# Editing an antibody against a Nitrospira winged helix protein

The target is a DprA winged helix domain-containing protein from unclassified Nitrospira, or possibly one domain of it: MREHKPITGQILESLQGSSECEFETLVTRLPQFTWLELNAEVSRLSRLGEITITRGVGTYTIKSTAVPH

The starting binder is an antibody Fv: VH: EVQLVQSGAEVKKPGSSVKVSCKASGGIFNDYALSWVRQAPGQGLEWMGGILPLVQTANYAQKFQGRVTITADESTSTAYMELSSLRSEDTAVYYCARYGSDDDSQASWGQGTLVTVSS VL: NFMLTQPHSVSESPGKTVTISCTRSSGSIGLYAVYWYQQRPGSAPTTVIYRDSNRPSGVPDRFSGSIDSSSNSASLTISGLKTEDEADYYCQSDDPKKLTVVFGGGTKLTVL

Predicted starting complex, target first:
């Protein structure tokens, strides 16, 4: 059985270091979630201003807007 | 909870197209991914494709590439699936499904739309 | 690129336990989330297990999901079978590189 953490926290941790990543890259980093679940949470975080989405051809890229901790 | 209401049944001739709608209520439309799944009579579930409404990017199963178009309209909270060049083997119930991210959420499914292709 | 193979049918008596398998043809089953759906005749599917082993609200705890890495399969186990459990059951997993979704062929559960 895989160990789980909240999807939000895992997405934000994956984006630490301000690196921009393609959505497909995020999906391969977090295979414990379906890409449909990951896309839903990325969309929500973008609406809340936690991440920034840049639309590309056939995909999009993601970066953390600001991550104080 | 989220409700998905689909358009009514359709009867189509071979070679034509069909466009099925899926209206969502509850939640924020762009916070969800949507997919379309069909089921031929007596057969299993077959994923056709999905859309990410926020970025309007659609992905399709290879079998349907070139024949299916999936779109979403945030202003009406409605997703659409259009299947072209219909054949008799496209006779099926077409479902939309919507996926959330975190809240012990199950996929929400529409009631299904029967599309019959006959000559 | 991959298939999910399920038995075509299974049957068992009320009160007993049944297990439905879902075997992935390539790639490790344990790396990608597995969903299980129940579909009664004439109805849309409903989720009974998400992300391998979690139950949505309202799903009885007699439904459980598990992963077996050695056989590269997922399993849905239903204990204390009731006649209302008679349905078709589908597993689902994704292909994250192609951003596609695959369903198993489905299993008809008969409760005798």

The site takes in target helix residues such as Trp35, Leu36 and Glu37, strand residues Ile53, Arg55 and Tyr60, and loops carrying Lys5, Pro31 to Thr34, Gly58 and Thr59. Numbering is sequential along each chain and follows no antibody scheme.

All structures and binding changes here are computed predictions, and none has been measured. Each design is compared with the baseline, the best so far. At first this is the starting antibody, which cannot be placed on the target with confidence.

## Light-chain Leu31→Gln

Q: Is the Leu31→Gln design predicted to be a poorer binder than the baseline?

A: No, an equivalent one, so the baseline stays. A polar amide replaces a hydrophobic side chain in CDR-L1, but neither version has a reliable binding position from which to read contacts.

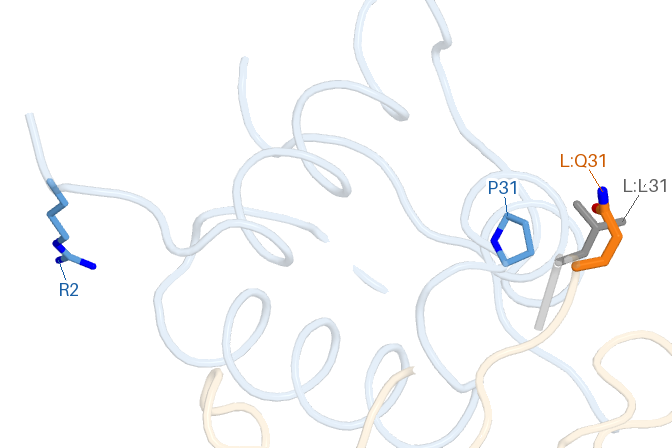
Light-chain Leu31→Gln, with the old side chain in gray, the new one in orange, and target Arg2 and Pro31 in blue. Only one of the repeated predictions is pictured each time, with dashes for its possible hydrogen bonds; a bond that most other predictions lack is treated as absent in the text.

## Light-chain Leu31→Tyr

Q: Where does Leu31→Tyr land relative to the baseline?

A: On par in predicted binding. The leucine's placement is uncertain, whereas the tyrosine rests against target Pro31. Aromatic rings often pair well with proline, but this contact brings no clear gain, and leucine stays.

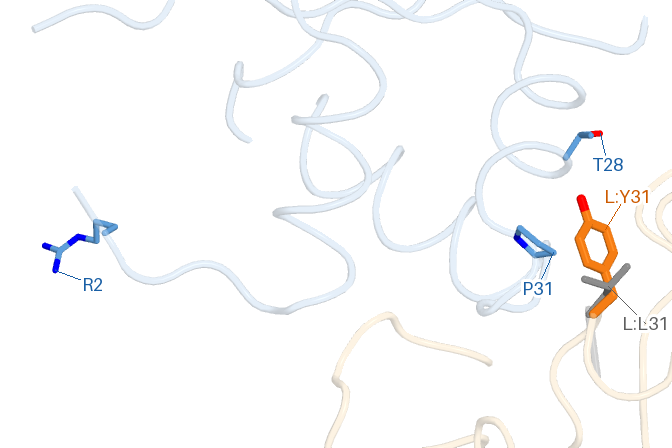
Light-chain Leu31→Tyr with target Arg2, Thr28 and Pro31.

## Light-chain Tyr35→Phe

Q: Is Tyr35→Phe worth pursuing for binding?

A: Not for binding, which is predicted to be unchanged. This CDR-L1 edit keeps the ring and removes its hydroxyl. With both complexes uncertain, we learn little about what the hydroxyl does.

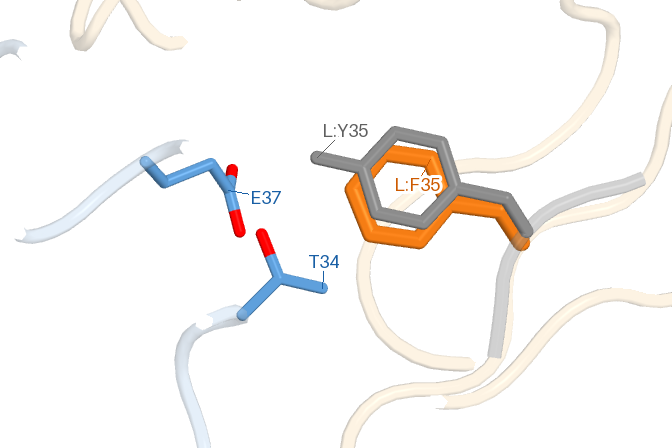
Light-chain Tyr35→Phe with target Thr34 and Glu37.

## Light-chain Ala33→Ser

Q: Is the Ala33→Ser design predicted to bind more strongly?

A: No, it appears comparable, and alanine remains. Serine offers CDR-L1 a small hydrogen-bonding group, yet the antibody still finds no dependable orientation.

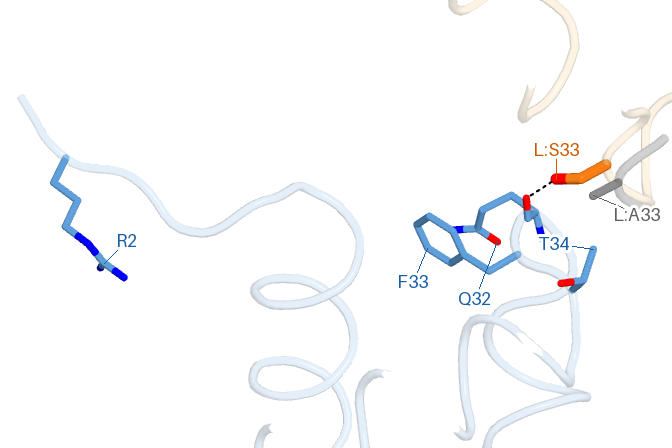
Light-chain Ala33→Ser with target Arg2, Gln32, Phe33 and Thr34.

## Heavy-chain Gln56→Gly

Q: Should we expect Gln56→Gly to give a poorer binder?

A: No, the predicted binding is equivalent. Glutamine's contacts are uncertain, and glycine, which has no side chain and can loosen CDR-H2, only grazes target Arg55. The edit is left behind.

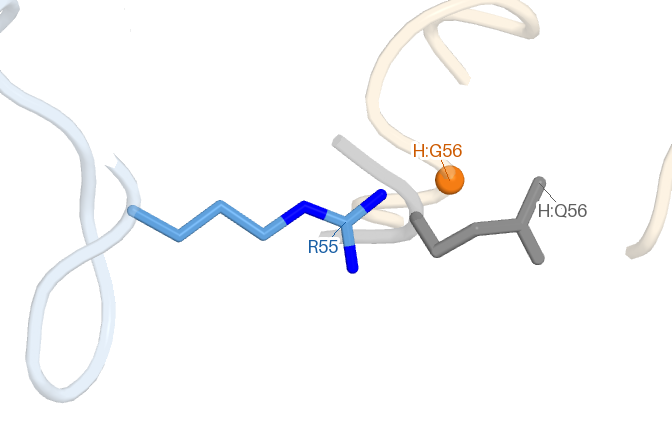
Heavy-chain Gln56→Gly with target Arg55.

## Heavy-chain Val55→Ile

Q: Where does Val55→Ile stand against the baseline?

A: Level with it in the prediction, so valine stays. Isoleucine adds one carbon to a branched CDR-H2 side chain, and the docking is unresolved with either residue.

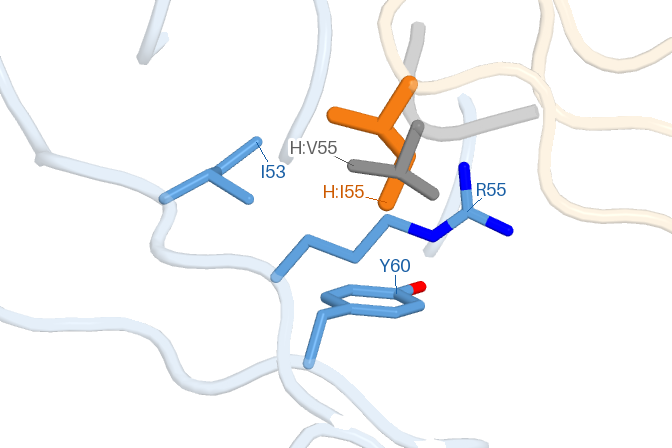
Heavy-chain Val55→Ile with target Ile53, Arg55 and Tyr60.

## Light-chain Ser28→Asn

Q: Is Ser28→Asn worth taking further?

A: Not for binding, as the computed result is about the same. One small polar CDR-L1 residue replaces another, with no trustworthy contacts before or after.

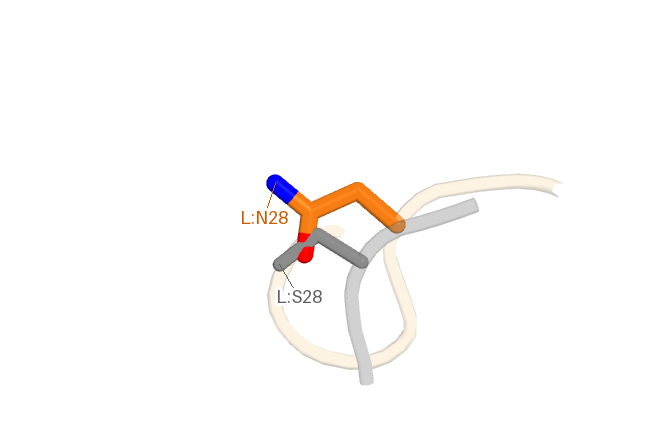
Light-chain Ser28→Asn, with no target residue near enough to draw.

## Light-chain Asp52→Arg

Q: Is the Asp52→Arg design predicted to bind more strongly?

A: Yes, it appears to bind far more strongly, and it becomes the baseline. The previously uncertain complex now has readable contacts, although this CDR-L2 arginine only brushes target Gln32. So light a touch does not explain the gain. Reversing the charge may suit the target's electrostatics, but we cannot separate losing aspartate from gaining arginine.

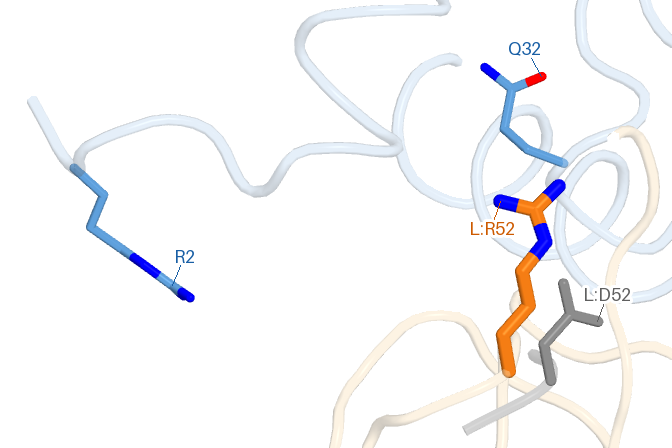
Light-chain Asp52→Arg with target Arg2 and Gln32.

## Light-chain Leu31→Val

Q: Does Leu31→Val give a poorer predicted binder?

A: No, an equivalent one, and leucine stays. Both residues form a backbone-to-backbone hydrogen bond with target Gln32, and valine also leans on target Pro31. Such a bond needs no particular side chain, which may be why the swap is tolerated.

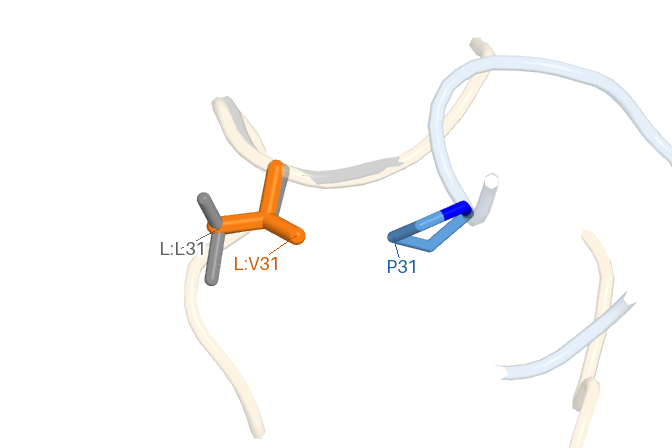
Light-chain Leu31→Val with target Pro31.

## Heavy-chain Val55→Phe

Q: Where does Val55→Phe land relative to the baseline?

A: On par in modelled binding, so it is not kept. Valine already lies against target Tyr60. Phenylalanine retains that contact, adds a backbone hydrogen bond to the same residue, and reaches target Phe23 and Ile53. Touching more of the target does not by itself improve a design.

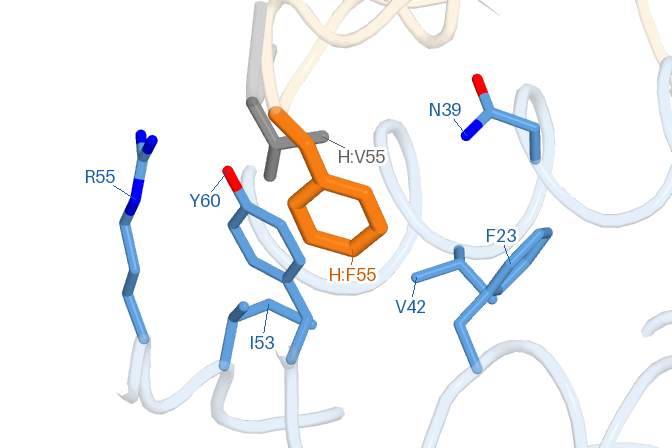
Heavy-chain Val55→Phe with target residues including Phe23, Ile53 and Tyr60.

## Heavy-chain Asn59→Val

Q: Is Asn59→Val worth pursuing for binding?

A: No, predicted binding is essentially unchanged. Either CDR-H2 side chain sits against target Trp35. Elsewhere, heavy-chain Asn30 and Leu54 gain backbone hydrogen bonds to target Ser43 and Asn39 respectively, and heavy-chain Pro53 meets target Ser43, all without a net benefit.

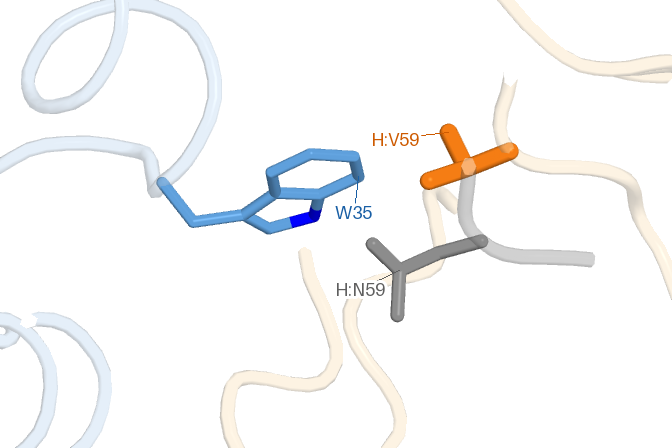
Heavy-chain Asn59→Val with target Trp35.

## Light-chain Thr100→Leu

Q: Is the Thr100→Leu design predicted to bind more strongly?

A: No, it appears to bind more weakly, and threonine stays. Both CDR-L3 residues make a backbone hydrogen bond to target Trp35, so the contacts leave the loss unexplained. Perhaps the smaller, beta-branched threonine better supports the loop's shape.

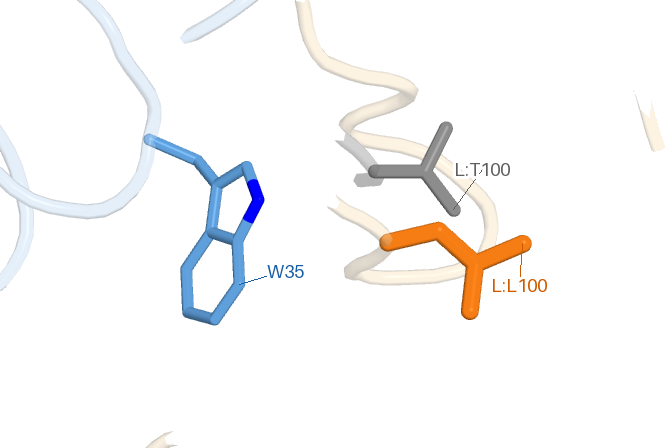
Light-chain Thr100→Leu with target Trp35.

## Heavy-chain Ala33→Tyr

Q: Is the Ala33→Tyr design expected to be a poorer binder?

A: No, it is predicted to be a better one, and the edit joins light-chain Arg52 in the baseline. Alanine in CDR-H1 reaches only target Leu36, while tyrosine spans Trp35, Leu36 and Asn39. The large ring plausibly fills space along this partly hydrophobic helix face.

Other shifts may contribute. Heavy-chain Asn30 gains a backbone hydrogen bond to target Ser43, heavy-chain Leu52 meets target Tyr60, and light-chain Val101 meets target Leu36, while light-chain Arg51 loses its packing against target Glu37.

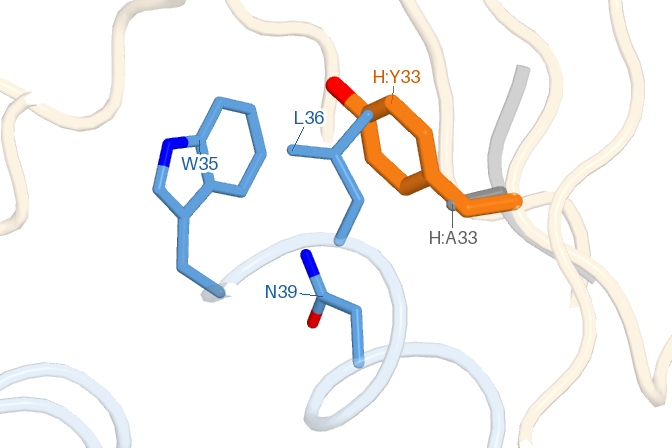
Heavy-chain Ala33→Tyr with target Trp35, Leu36 and Asn39.

## Heavy-chain Asp102→Tyr

Q: Where does Asp102→Tyr stand against the baseline?

A: Far below it in predicted binding, so aspartate stays. This CDR-H3 position trades a salt bridge with target Lys5 for ring contacts with target Ile7 and Phe33. Heavy-chain Asp103 takes over the bridge, heavy-chain Ser105 hydrogen-bonds to target Glu37, and light-chain Ala33 meets target Thr34.

However, heavy-chain Trp47 and Asn59 lose target Trp35, and heavy-chain Tyr33 loses target Asn39. Since the bridge is replaced, the likelier cost is that accommodating the ring disturbs the fit along the helix.

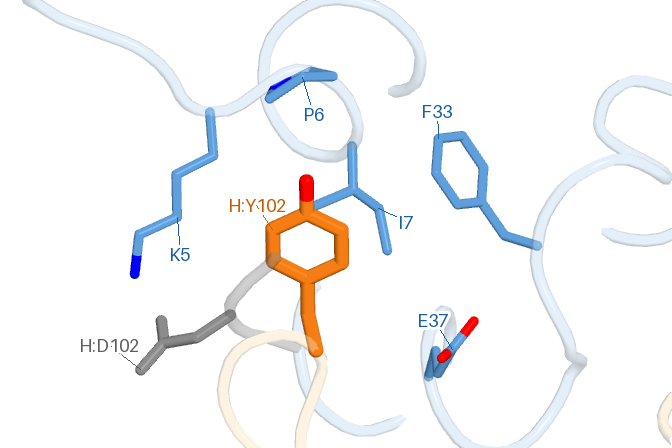
Heavy-chain Asp102→Tyr with target residues including Lys5, Ile7 and Phe33.

## Heavy-chain Thr57→Ile

Q: Is Thr57→Ile worth taking further?

A: Yes, it is predicted to bind better and becomes the baseline. Threonine in CDR-H2 hardly reaches target Tyr60, whereas isoleucine lies along Gly58, Thr59 and Tyr60. It keeps threonine's branching but offers more nonpolar surface, which probably suits this junction of loop and strand.

Heavy-chain Gln56 also gains a backbone hydrogen bond to target Arg55, and light-chain Arg51 again presses against target Glu37, though heavy-chain Asn30 loses its bond to target Ser43.

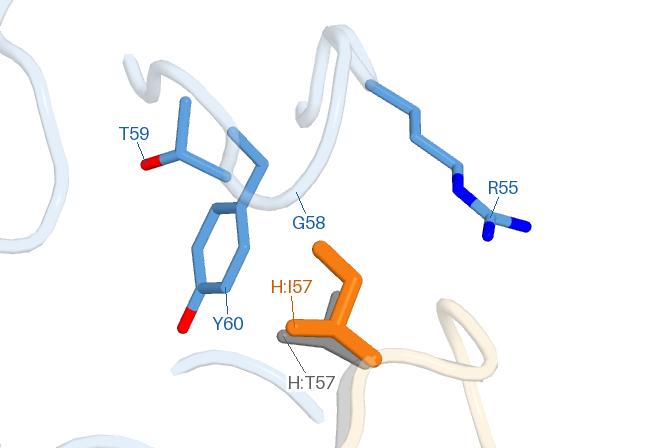
Heavy-chain Thr57→Ile with target Arg55, Gly58, Thr59 and Tyr60.

## Heavy-chain Ile57→Gln

Q: Is the Ile57→Gln design predicted to bind more strongly?

A: No, it appears to bind more weakly, and isoleucine stays. Glutamine hydrogen-bonds to the backbone of target Gly58 but gives up the packing from Gly58 to Tyr60, and heavy-chain Gln56 loses its bond to target Arg55. A polar contact that competes with water seems a poor exchange for that fit.

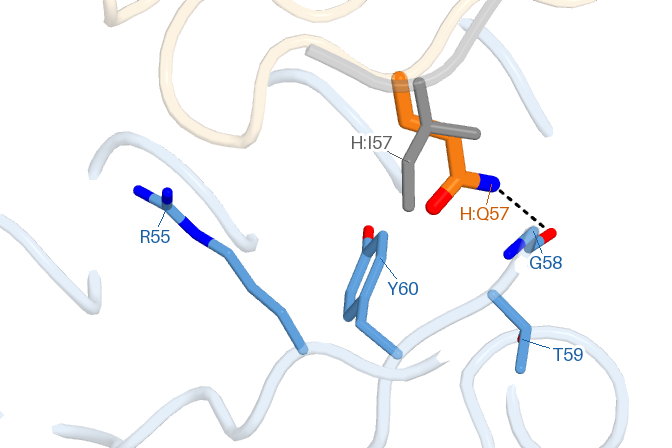
Heavy-chain Ile57→Gln with target Arg55, Gly58, Thr59 and Tyr60.

## Heavy-chain Ile57→Trp

Q: Does Ile57→Trp give a poorer predicted binder?

A: Yes, a far poorer one, and the baseline stands. Tryptophan keeps target Tyr60 but leaves Gly58 and Thr59 for Trp35 and Asn39. New contacts from heavy-chain Asn30 and Leu52 to target Ser43 do not compensate. Taken with threonine and glutamine, this suggests that the position needs a particular size and shape as well as hydrophobicity.

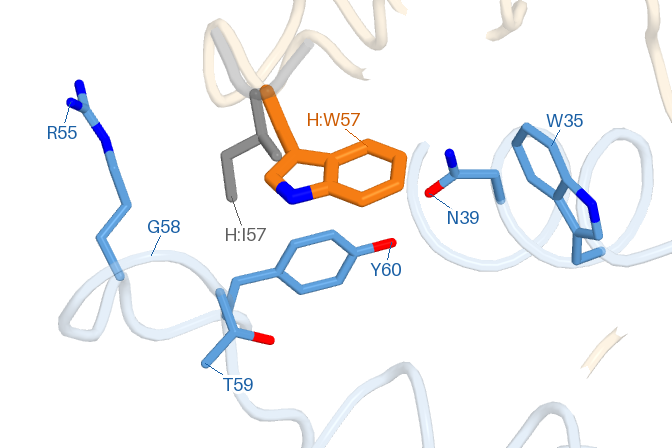
Heavy-chain Ile57→Trp with target residues including Trp35, Asn39, Gly58 and Tyr60.

## Light-chain Asp52→Arg + heavy-chain Ala33→Tyr + heavy-chain Thr57→Ile

The best design overall carries these three edits: VH: EVQLVQSGAEVKKPGSSVKVSCKASGGIFNDYYLSWVRQAPGQGLEWMGGILPLVQIANYAQKFQGRVTITADESTSTAYMELSSLRSEDTAVYYCARYGSDDDSQASWGQGTLVTVSS VL: NFMLTQPHSVSESPGKTVTISCTRSSGSIGLYAVYWYQQRPGSAPTTVIYRRSNRPSGVPDRFSGSIDSSSNSASLTISGLKTEDEADYYCQSDDPKKLTVVFGGGTKLTVL

It is predicted to bind far better than the starting antibody, with moderate confidence in the modelled interface.

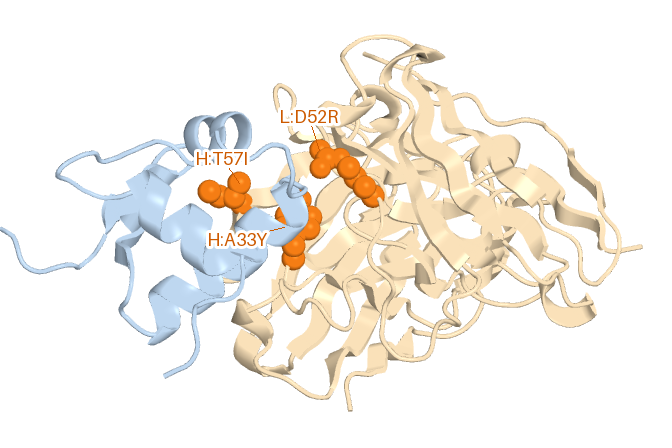
The final complex, with the target in pale blue, the binder in pale orange, and side chains that differ from the start as orange spheres.

## What this target wants from a binder

The predictions favor aromatic and nonpolar cover around target Trp35 and Leu36. Heavy-chain Tyr33 supplies it alongside heavy-chain Trp47 and Tyr99 and light-chain Leu99 and Val101, though only Tyr33 is tested by an edit. Against target Gly58 to Tyr60, they favor a medium-sized, branched hydrophobe, isoleucine, at heavy-chain position 57.

Charged residues surround this core, with modelled salt bridges from heavy-chain Asp31 to target Arg47 and from light-chain Arg51 to target Glu37. Arginine is strongly favored over aspartate at light-chain position 52, for reasons its contacts do not reveal.

The predictions argue against glutamine or tryptophan at heavy-chain position 57, tyrosine in place of heavy-chain Asp102, and leucine in place of light-chain Thr100. Extra contacts at light-chain position 31 or heavy-chain position 55 bring no clear gain. Overall, they favor side chains that fill the available space while preserving the packing around target Trp35 and Tyr60.